# Minibinder variants against FabZ

The target is 3-hydroxyacyl-[acyl-carrier-protein] dehydratase FabZ from Thermotogales.

Target sequence: MGGFEIDEVMDFLPHRYPFLMVDRVLEVEDGKYIKAMKNVTINEPHFLGHFPGFPIMPGVLIVEGMAQTAGLMLKEMGRKTMENPIPLLLGIDKARFKKPVRPGDTLIYEVNLVGERFGTYTVNGKALVDGKIAASATLIFGIRNAKELKEG

Starting binder: GEVTWSDFDDLKNPEGRQFIKRQRRLLQIELDFLRDDQGLSDEQLRQYKQAFLRHALMVKAYFDSQ

Predicted complex (target, then binder):
Amino acid sequence: MGGFEIDEVMDFLPHRYPFLMVDRVLEVEDGKYIKAMKNVTINEPHFLGHFPGFPIMPGVLIVEGMAQTAGLMLKEMGRKTMENPIPLLLGIDKARFKKPVRPGDTLIYEVNLVGERFGTYTVNGKALVDGKIAASATLIFGIRNAKELKEG
Amino acid sequence: GEVTWSDFDDLKNPEGRQFIKRQRRLLQIELDFLRDDQGLSDEQLRQYKQAFLRHALMVKAYFDSQ
């Protein structure tokens, strides 16, 4: 499957400013793999209030971007069996940060489905700048029908 | 004034609460990386955390509107 531009990303994800961390999807392999990207720029809200001369994109938001990227893949996969699937991030494991991401970088998210057990999905996520890993994590998801979530 | 994690105690949206819980744990891992690997001083780390928390307040407002 080919890539998505921002309008289609926004059709798949409910996330909006200042929480949406994916600008474009570059590649999707049907429930196996997704590659997405975000341009990192100086004018983003998480740089407000300045680090002293050293702006760094918060790595926790990079992991969030991996999660949103995984959500895109899992929503597309879930549409085959559900009318309105909602991927839910249940947990994060083995999070690592390996290099800072700074304004001017293009952040590449790569997410692979590892497996599924008892309605939970395990994915491996990594974020790269210039082909080098900046962060990685294992992400655990569930998928729910939107109706189930509103019946509380 | 400075933002603290207690400023998020009144967040009611369940997705938002889980986001904040995960962010607390992840932020500590990242602060250790920045200190140990990138040599940031205690003051630089404090300012980094504050910038993150101020952004997290914007995200909280987003979740409050959902």

All structures and binding outcomes here are computed predictions rather than measurements.

## Contacts with target F51, I92 and F19

The first variant, A51S, adds a hydroxyl to an alanine in binder helix 3 that rests on target F51. With A51S, the binder's predicted hold is essentially unchanged. The serine only grazes target H46, L48 and H50 and seems to find no hydrogen-bond partner. The starting design remains the incumbent, the best so far and the basis of the next variant.

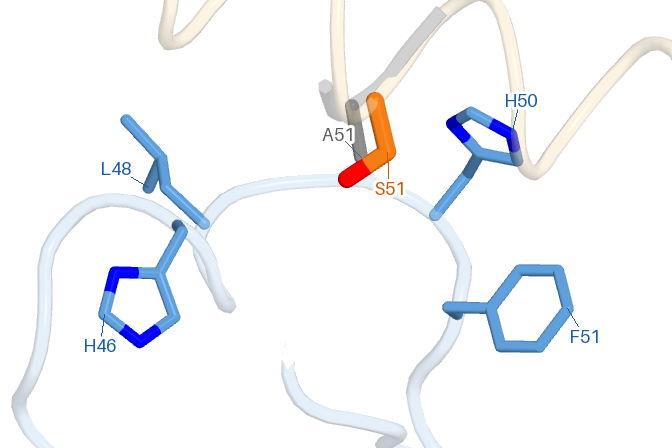
A51S with target H46, L48, H50 and F51, showing the old side chain in gray, the new in orange and target residues in blue. These views use one predicted model apiece and draw its polar contacts as dashes; only those that persist from model to model count as bonds in the text.

R25E reverses the charge of a helix 2 arginine that hydrogen-bonds to the backbone of target I92. The modelled grip stays about as it was. Glutamate makes no lasting contact, which suggests that the lost bond contributes little. The incumbent keeps R25.

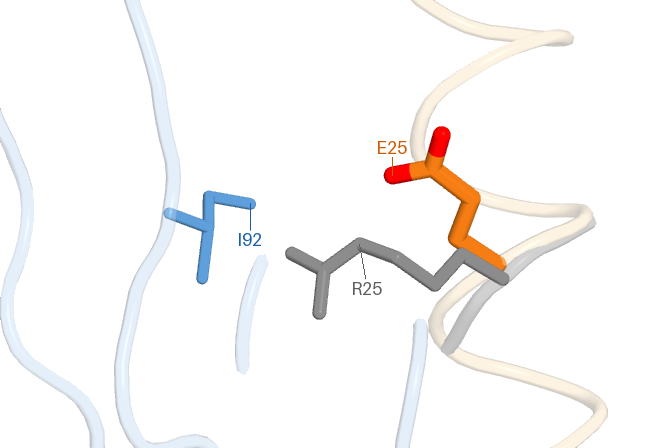
R25E with target I92.

F19W enlarges a helix 2 ring lying against target E64 and the target's own F19. The predicted verdict is strongly favorable, and this variant becomes the incumbent. Tryptophan keeps the aromatic contact and hydrogen-bonds to E64, so its ring NH, which phenylalanine lacks, probably matters. Elsewhere, binder Y48 and H55 gain hydrogen bonds to target M57 and H46 respectively, while binder Q23 eases off target V60.

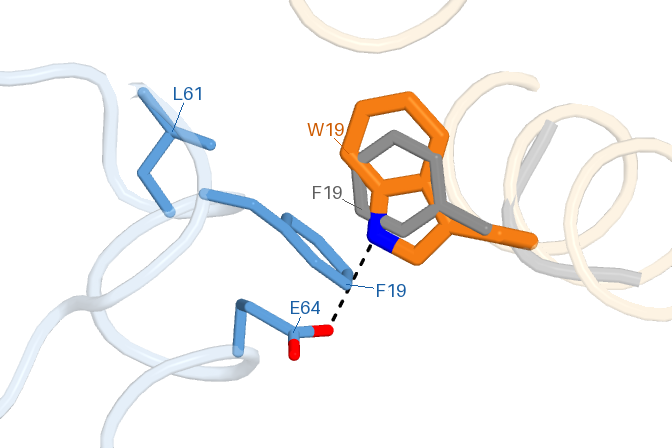
Binder F19W with target F19, L61 and E64.

R22E replaces a helix 2 arginine that lies along target L89 and I92 and bonds to the L89 backbone. It is predicted to be highly detrimental and is dropped. Glutamate merely brushes target G91 and I92. It is probably too short to cover these strand residues, and it cannot donate a hydrogen bond to a backbone carbonyl.

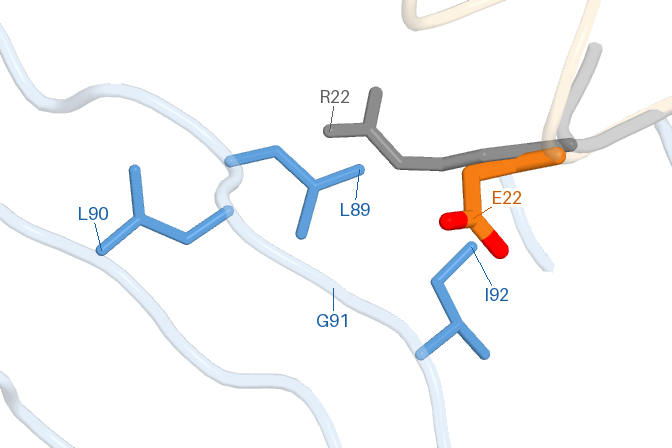
R22E with target L89, L90, G91 and I92.

## The target helix at G59 and the loops at P14 and K98

E30H changes a helix 2 glutamate that touches target P58, G59 and F97 and bonds to the backbone of G59 and V60. Under this variant, interaction is expected to be strongly disfavored, so E30 stays. The binder cannot be placed reliably, leaving no new contacts to interpret. The carboxylate plausibly caps the start of a target helix by accepting bonds from its backbone NH groups, a role histidine would fill poorly.

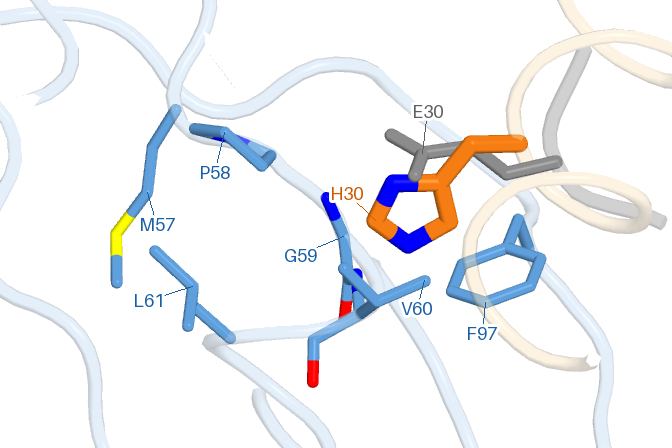
E30H laid onto the earlier design's pose, with target P58, G59, V60 and F97.

Y62W alters a helix 3 tyrosine that contacts target R16 and F19 and bonds to the backbone of P14 and R16. It appears to improve predicted binding and joins the incumbent. Tryptophan gives up those bonds and settles against target P14, H15 and F19. Its broader ring may more than repay the loss by covering the loop.

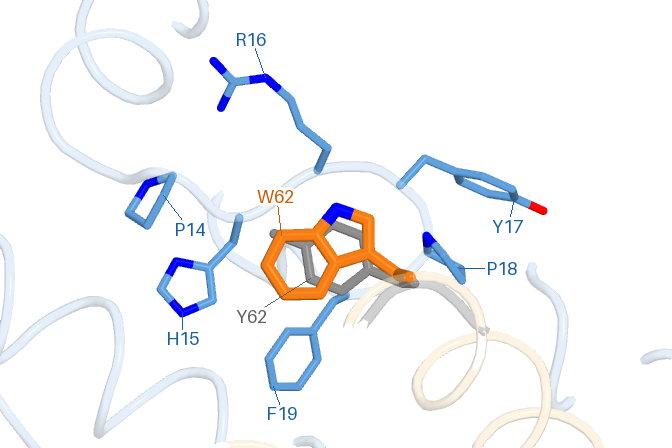
Y62W with target P14, H15, R16 and F19.

F33Y adds a hydroxyl to the helix 2 ring that spans target F97, K98, K99 and P100. The computed hold hardly changes, and F33 is retained. Tyrosine still lies on F97 and K98 and bonds to the backbone of K98 and K99, perhaps an even trade for the packing it loses.

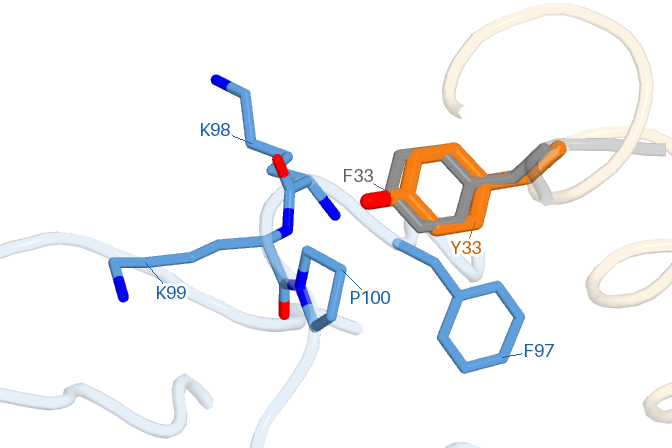
F33Y with target F97, K98, K99 and P100.

## The target stretch from I56 to E64

The binder is altered by Q23I, at a helix 2 glutamine that only skims target V60. Its predicted grip is kept much as it was, so Q23 stays. Isoleucine does settle against V60, but this small hydrophobic contact apparently adds little.

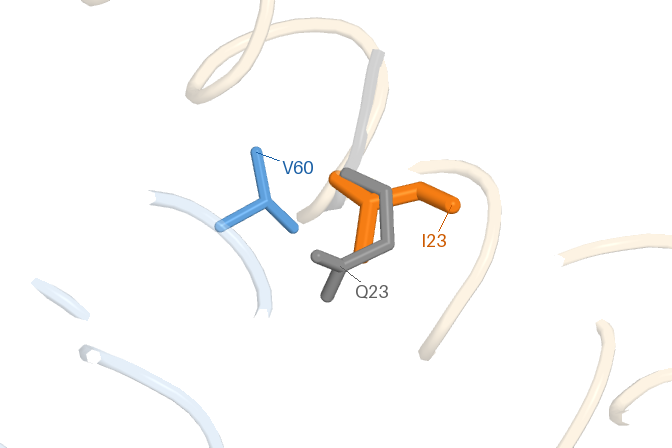
Q23I with target V60.

W19F restores phenylalanine where the binder's tryptophan touches target F19 and bonds to target E64. The computed verdict is unfavorable, and W19 is kept. The aromatic contact survives, but the E64 bond goes, supporting the inference that this bond is useful. Binder H55 also loses its packing on target P18 and its bond to H46, while binder Q23 replaces L27 against target V60.

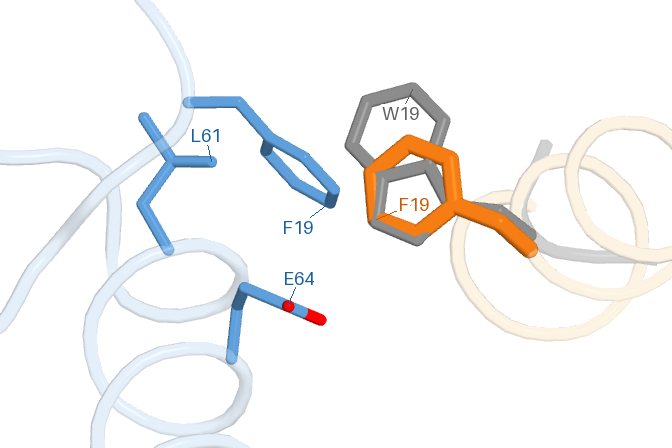
Binder W19F with target F19, L61 and E64.

Y48H shrinks a helix 3 tyrosine that rests on target I56 and P58 and bonds to the backbone of M57 and G59. It is predicted to benefit binding and is carried forward. Histidine keeps both packing contacts and neither bond, so the contacts do not explain the gain.

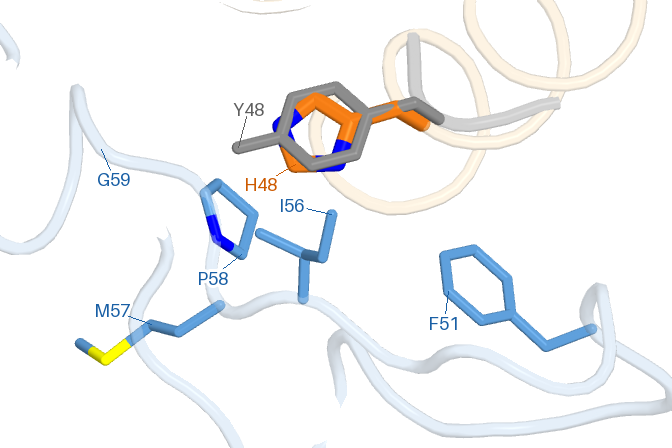
Y48H with target I56, M57, P58 and G59.

## The target strand at I92 and the rings of F19 and F97

R22V shortens the binder arginine, which in this incumbent lies on target L89 and I92. Under this variant, modelled interaction is disfavored, and R22 stays. Valine reaches only I92, and new contacts from binder E15 to target L88 and binder Q18 to target L90 do not compensate. As with glutamate, losing the reach to L89 is a likely cause.

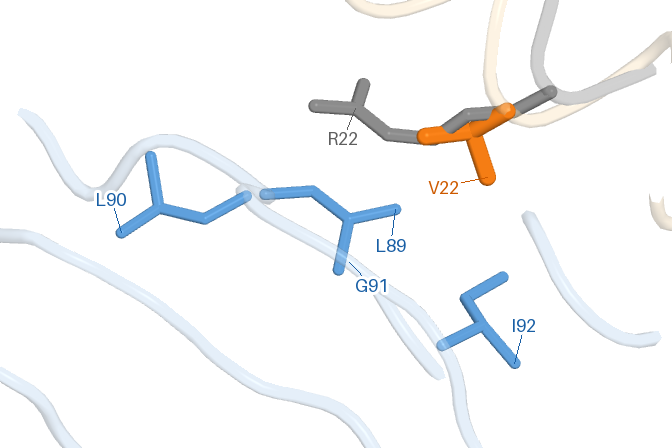
R22V with target L89, L90, G91 and I92.

F63V removes a helix 3 ring that leans on target F19. It appears to impair predicted binding severely and is discarded. Valine finds no stable contact, binder W62 shifts from target P14 to R16, and binder E30 loses its bond to target V60. The ring may therefore help seat the binder as well as cover F19.

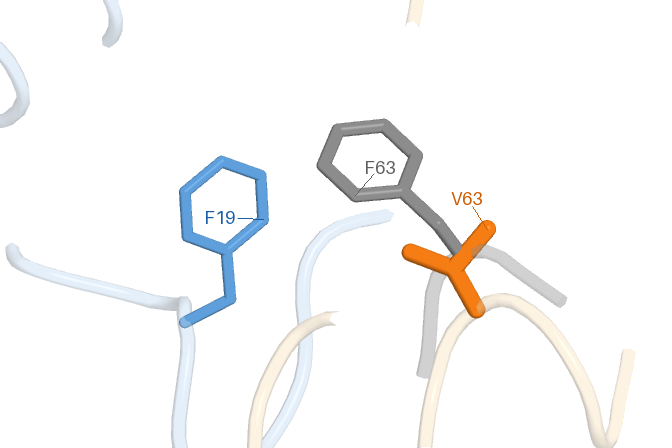
F63V with target F19.

E30R puts a long, positive side chain in place of the glutamate bonded to target G59 and V60. With E30R, the predicted hold loosens sharply, and the incumbent stands. No trustworthy bound arrangement emerges. Arginine is a hydrogen-bond donor, so the result fits the idea that this backbone needs a negatively charged acceptor.

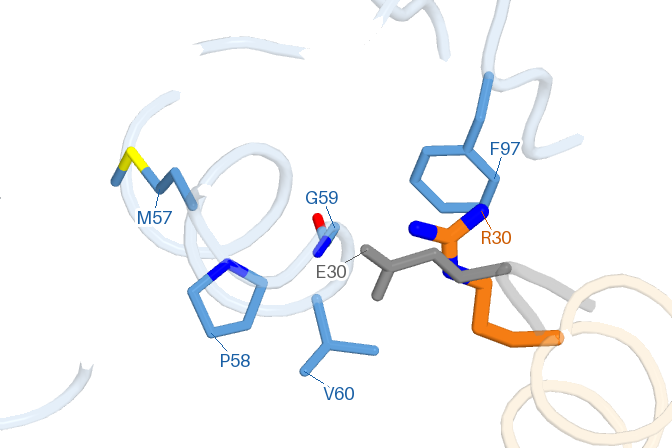
E30R laid onto the earlier design's pose, with target P58, G59, V60 and F97.

The binder is altered by F33I, replacing the ring that covers target F97 through P100. Its modelled grip is greatly loosened, so F33 stays. Isoleucine scarcely reaches F97. Binder L26 gains contact with that residue, but binder R22, I29 and E30 lose their packing on target I92, F97 and P58 respectively. Since tyrosine is tolerated, a flat aromatic ring seems to be the requirement.

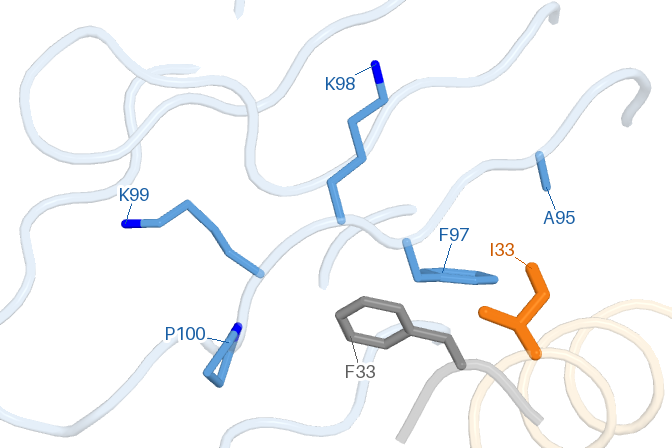
F33I with target F97, K98, K99 and P100.

## Contacts near target H46, L61 and I92

H55F replaces a helix 3 histidine nestled among target P18, P45, H46 and L61, with hydrogen bonds to H46 and the P18 backbone. The predicted verdict is neutral, and H55 is retained. Phenylalanine loses the bonds, keeps those neighbors and adds target M21. Binder Q44 and R54 gain contacts with target F51 and G49 respectively, while binder M58 leaves target Y17. The gains may simply balance the losses.

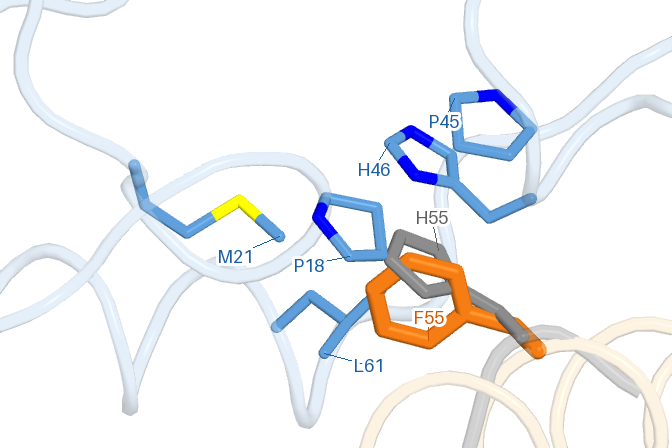
H55F with target P18, M21, P45, H46 and L61.

F52V trims a helix 3 ring that touches target P58, V60 and L61. It is expected to be roughly neutral for binding and is not adopted. Valine holds on to P58 and V60, which may be enough. Binder Q23 also gains contact with V60, though binder H55 loses its bond to target H46 and binder M58 its contact with target Y17.

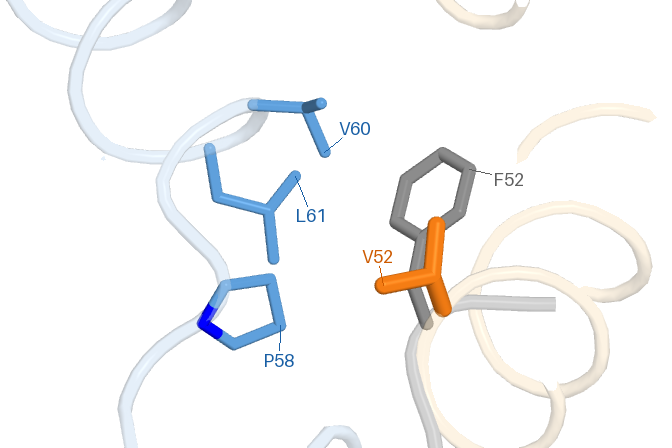
F52V with target P58, V60 and L61.

A51L enlarges the binder alanine, which now only grazes target H46. Under this variant, computed interaction is disfavored, and A51 stays. Leucine gains packing against target F51, so the contacts alone do not account for the decline. Given that serine is tolerated, the site may prefer a small residue.

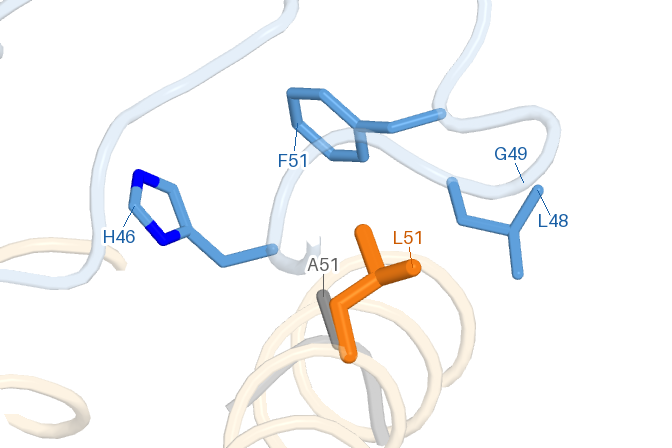
A51L with target H46, L48, G49 and F51.

R25M substitutes an uncharged chain for the arginine bonded to the backbone of target I92. It appears to have no real effect on predicted binding, and R25 is kept. Methionine makes only glancing contact with I92, again suggesting that the bond is dispensable.

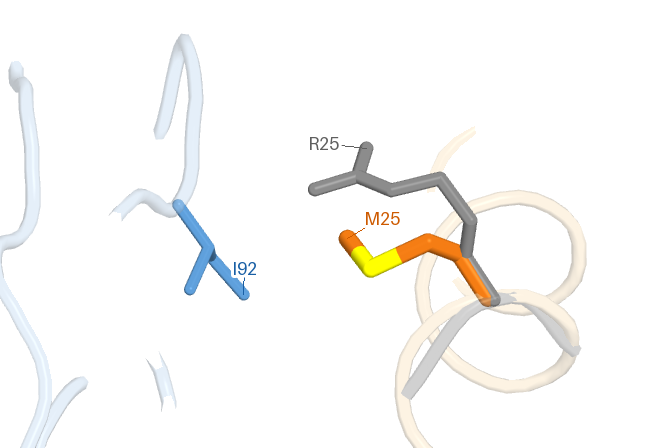
R25M with target I92.

## The whole interface

The best design carries F19W, Y48H and Y62W. It is predicted to bind far better than the start, and its interface is modelled with confidence.

Final binder: GEVTWSDFDDLKNPEGRQWIKRQRRLLQIELDFLRDDQGLSDEQLRQHKQAFLRHALMVKAWFDSQ

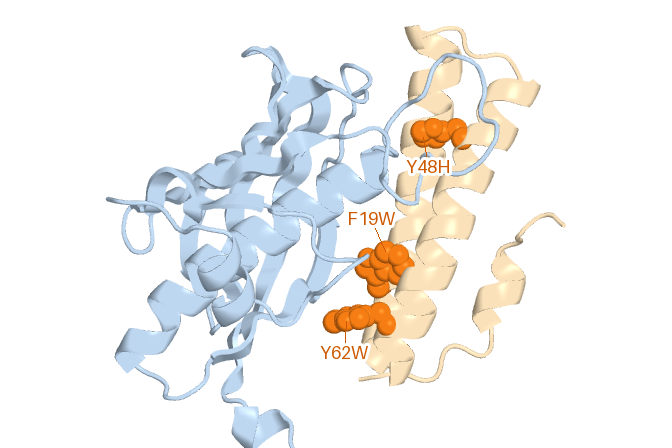
The final complex, with the target in pale blue, the binder in pale orange and side chains that differ from the start as orange spheres.

On binder helix 2, the predictions favor tryptophan at 19 to touch target F19 and bond to E64, a long arginine at 22 across target L89 and I92, glutamate at 30 against the backbone of target G59 and V60, and phenylalanine or tyrosine at 33 over target F97 and K98. On helix 3, they favor histidine over tyrosine at 48, a small residue at 51, and tryptophan at 62 with phenylalanine at 63 around target F19.

Binder positions 23, 25, 52 and 55 tolerate the substitutions tried. The predictions argue against shortening residue 22, replacing the carboxylate at 30, putting leucine at 51, or exchanging the rings at 33 and 63 for branched aliphatic side chains.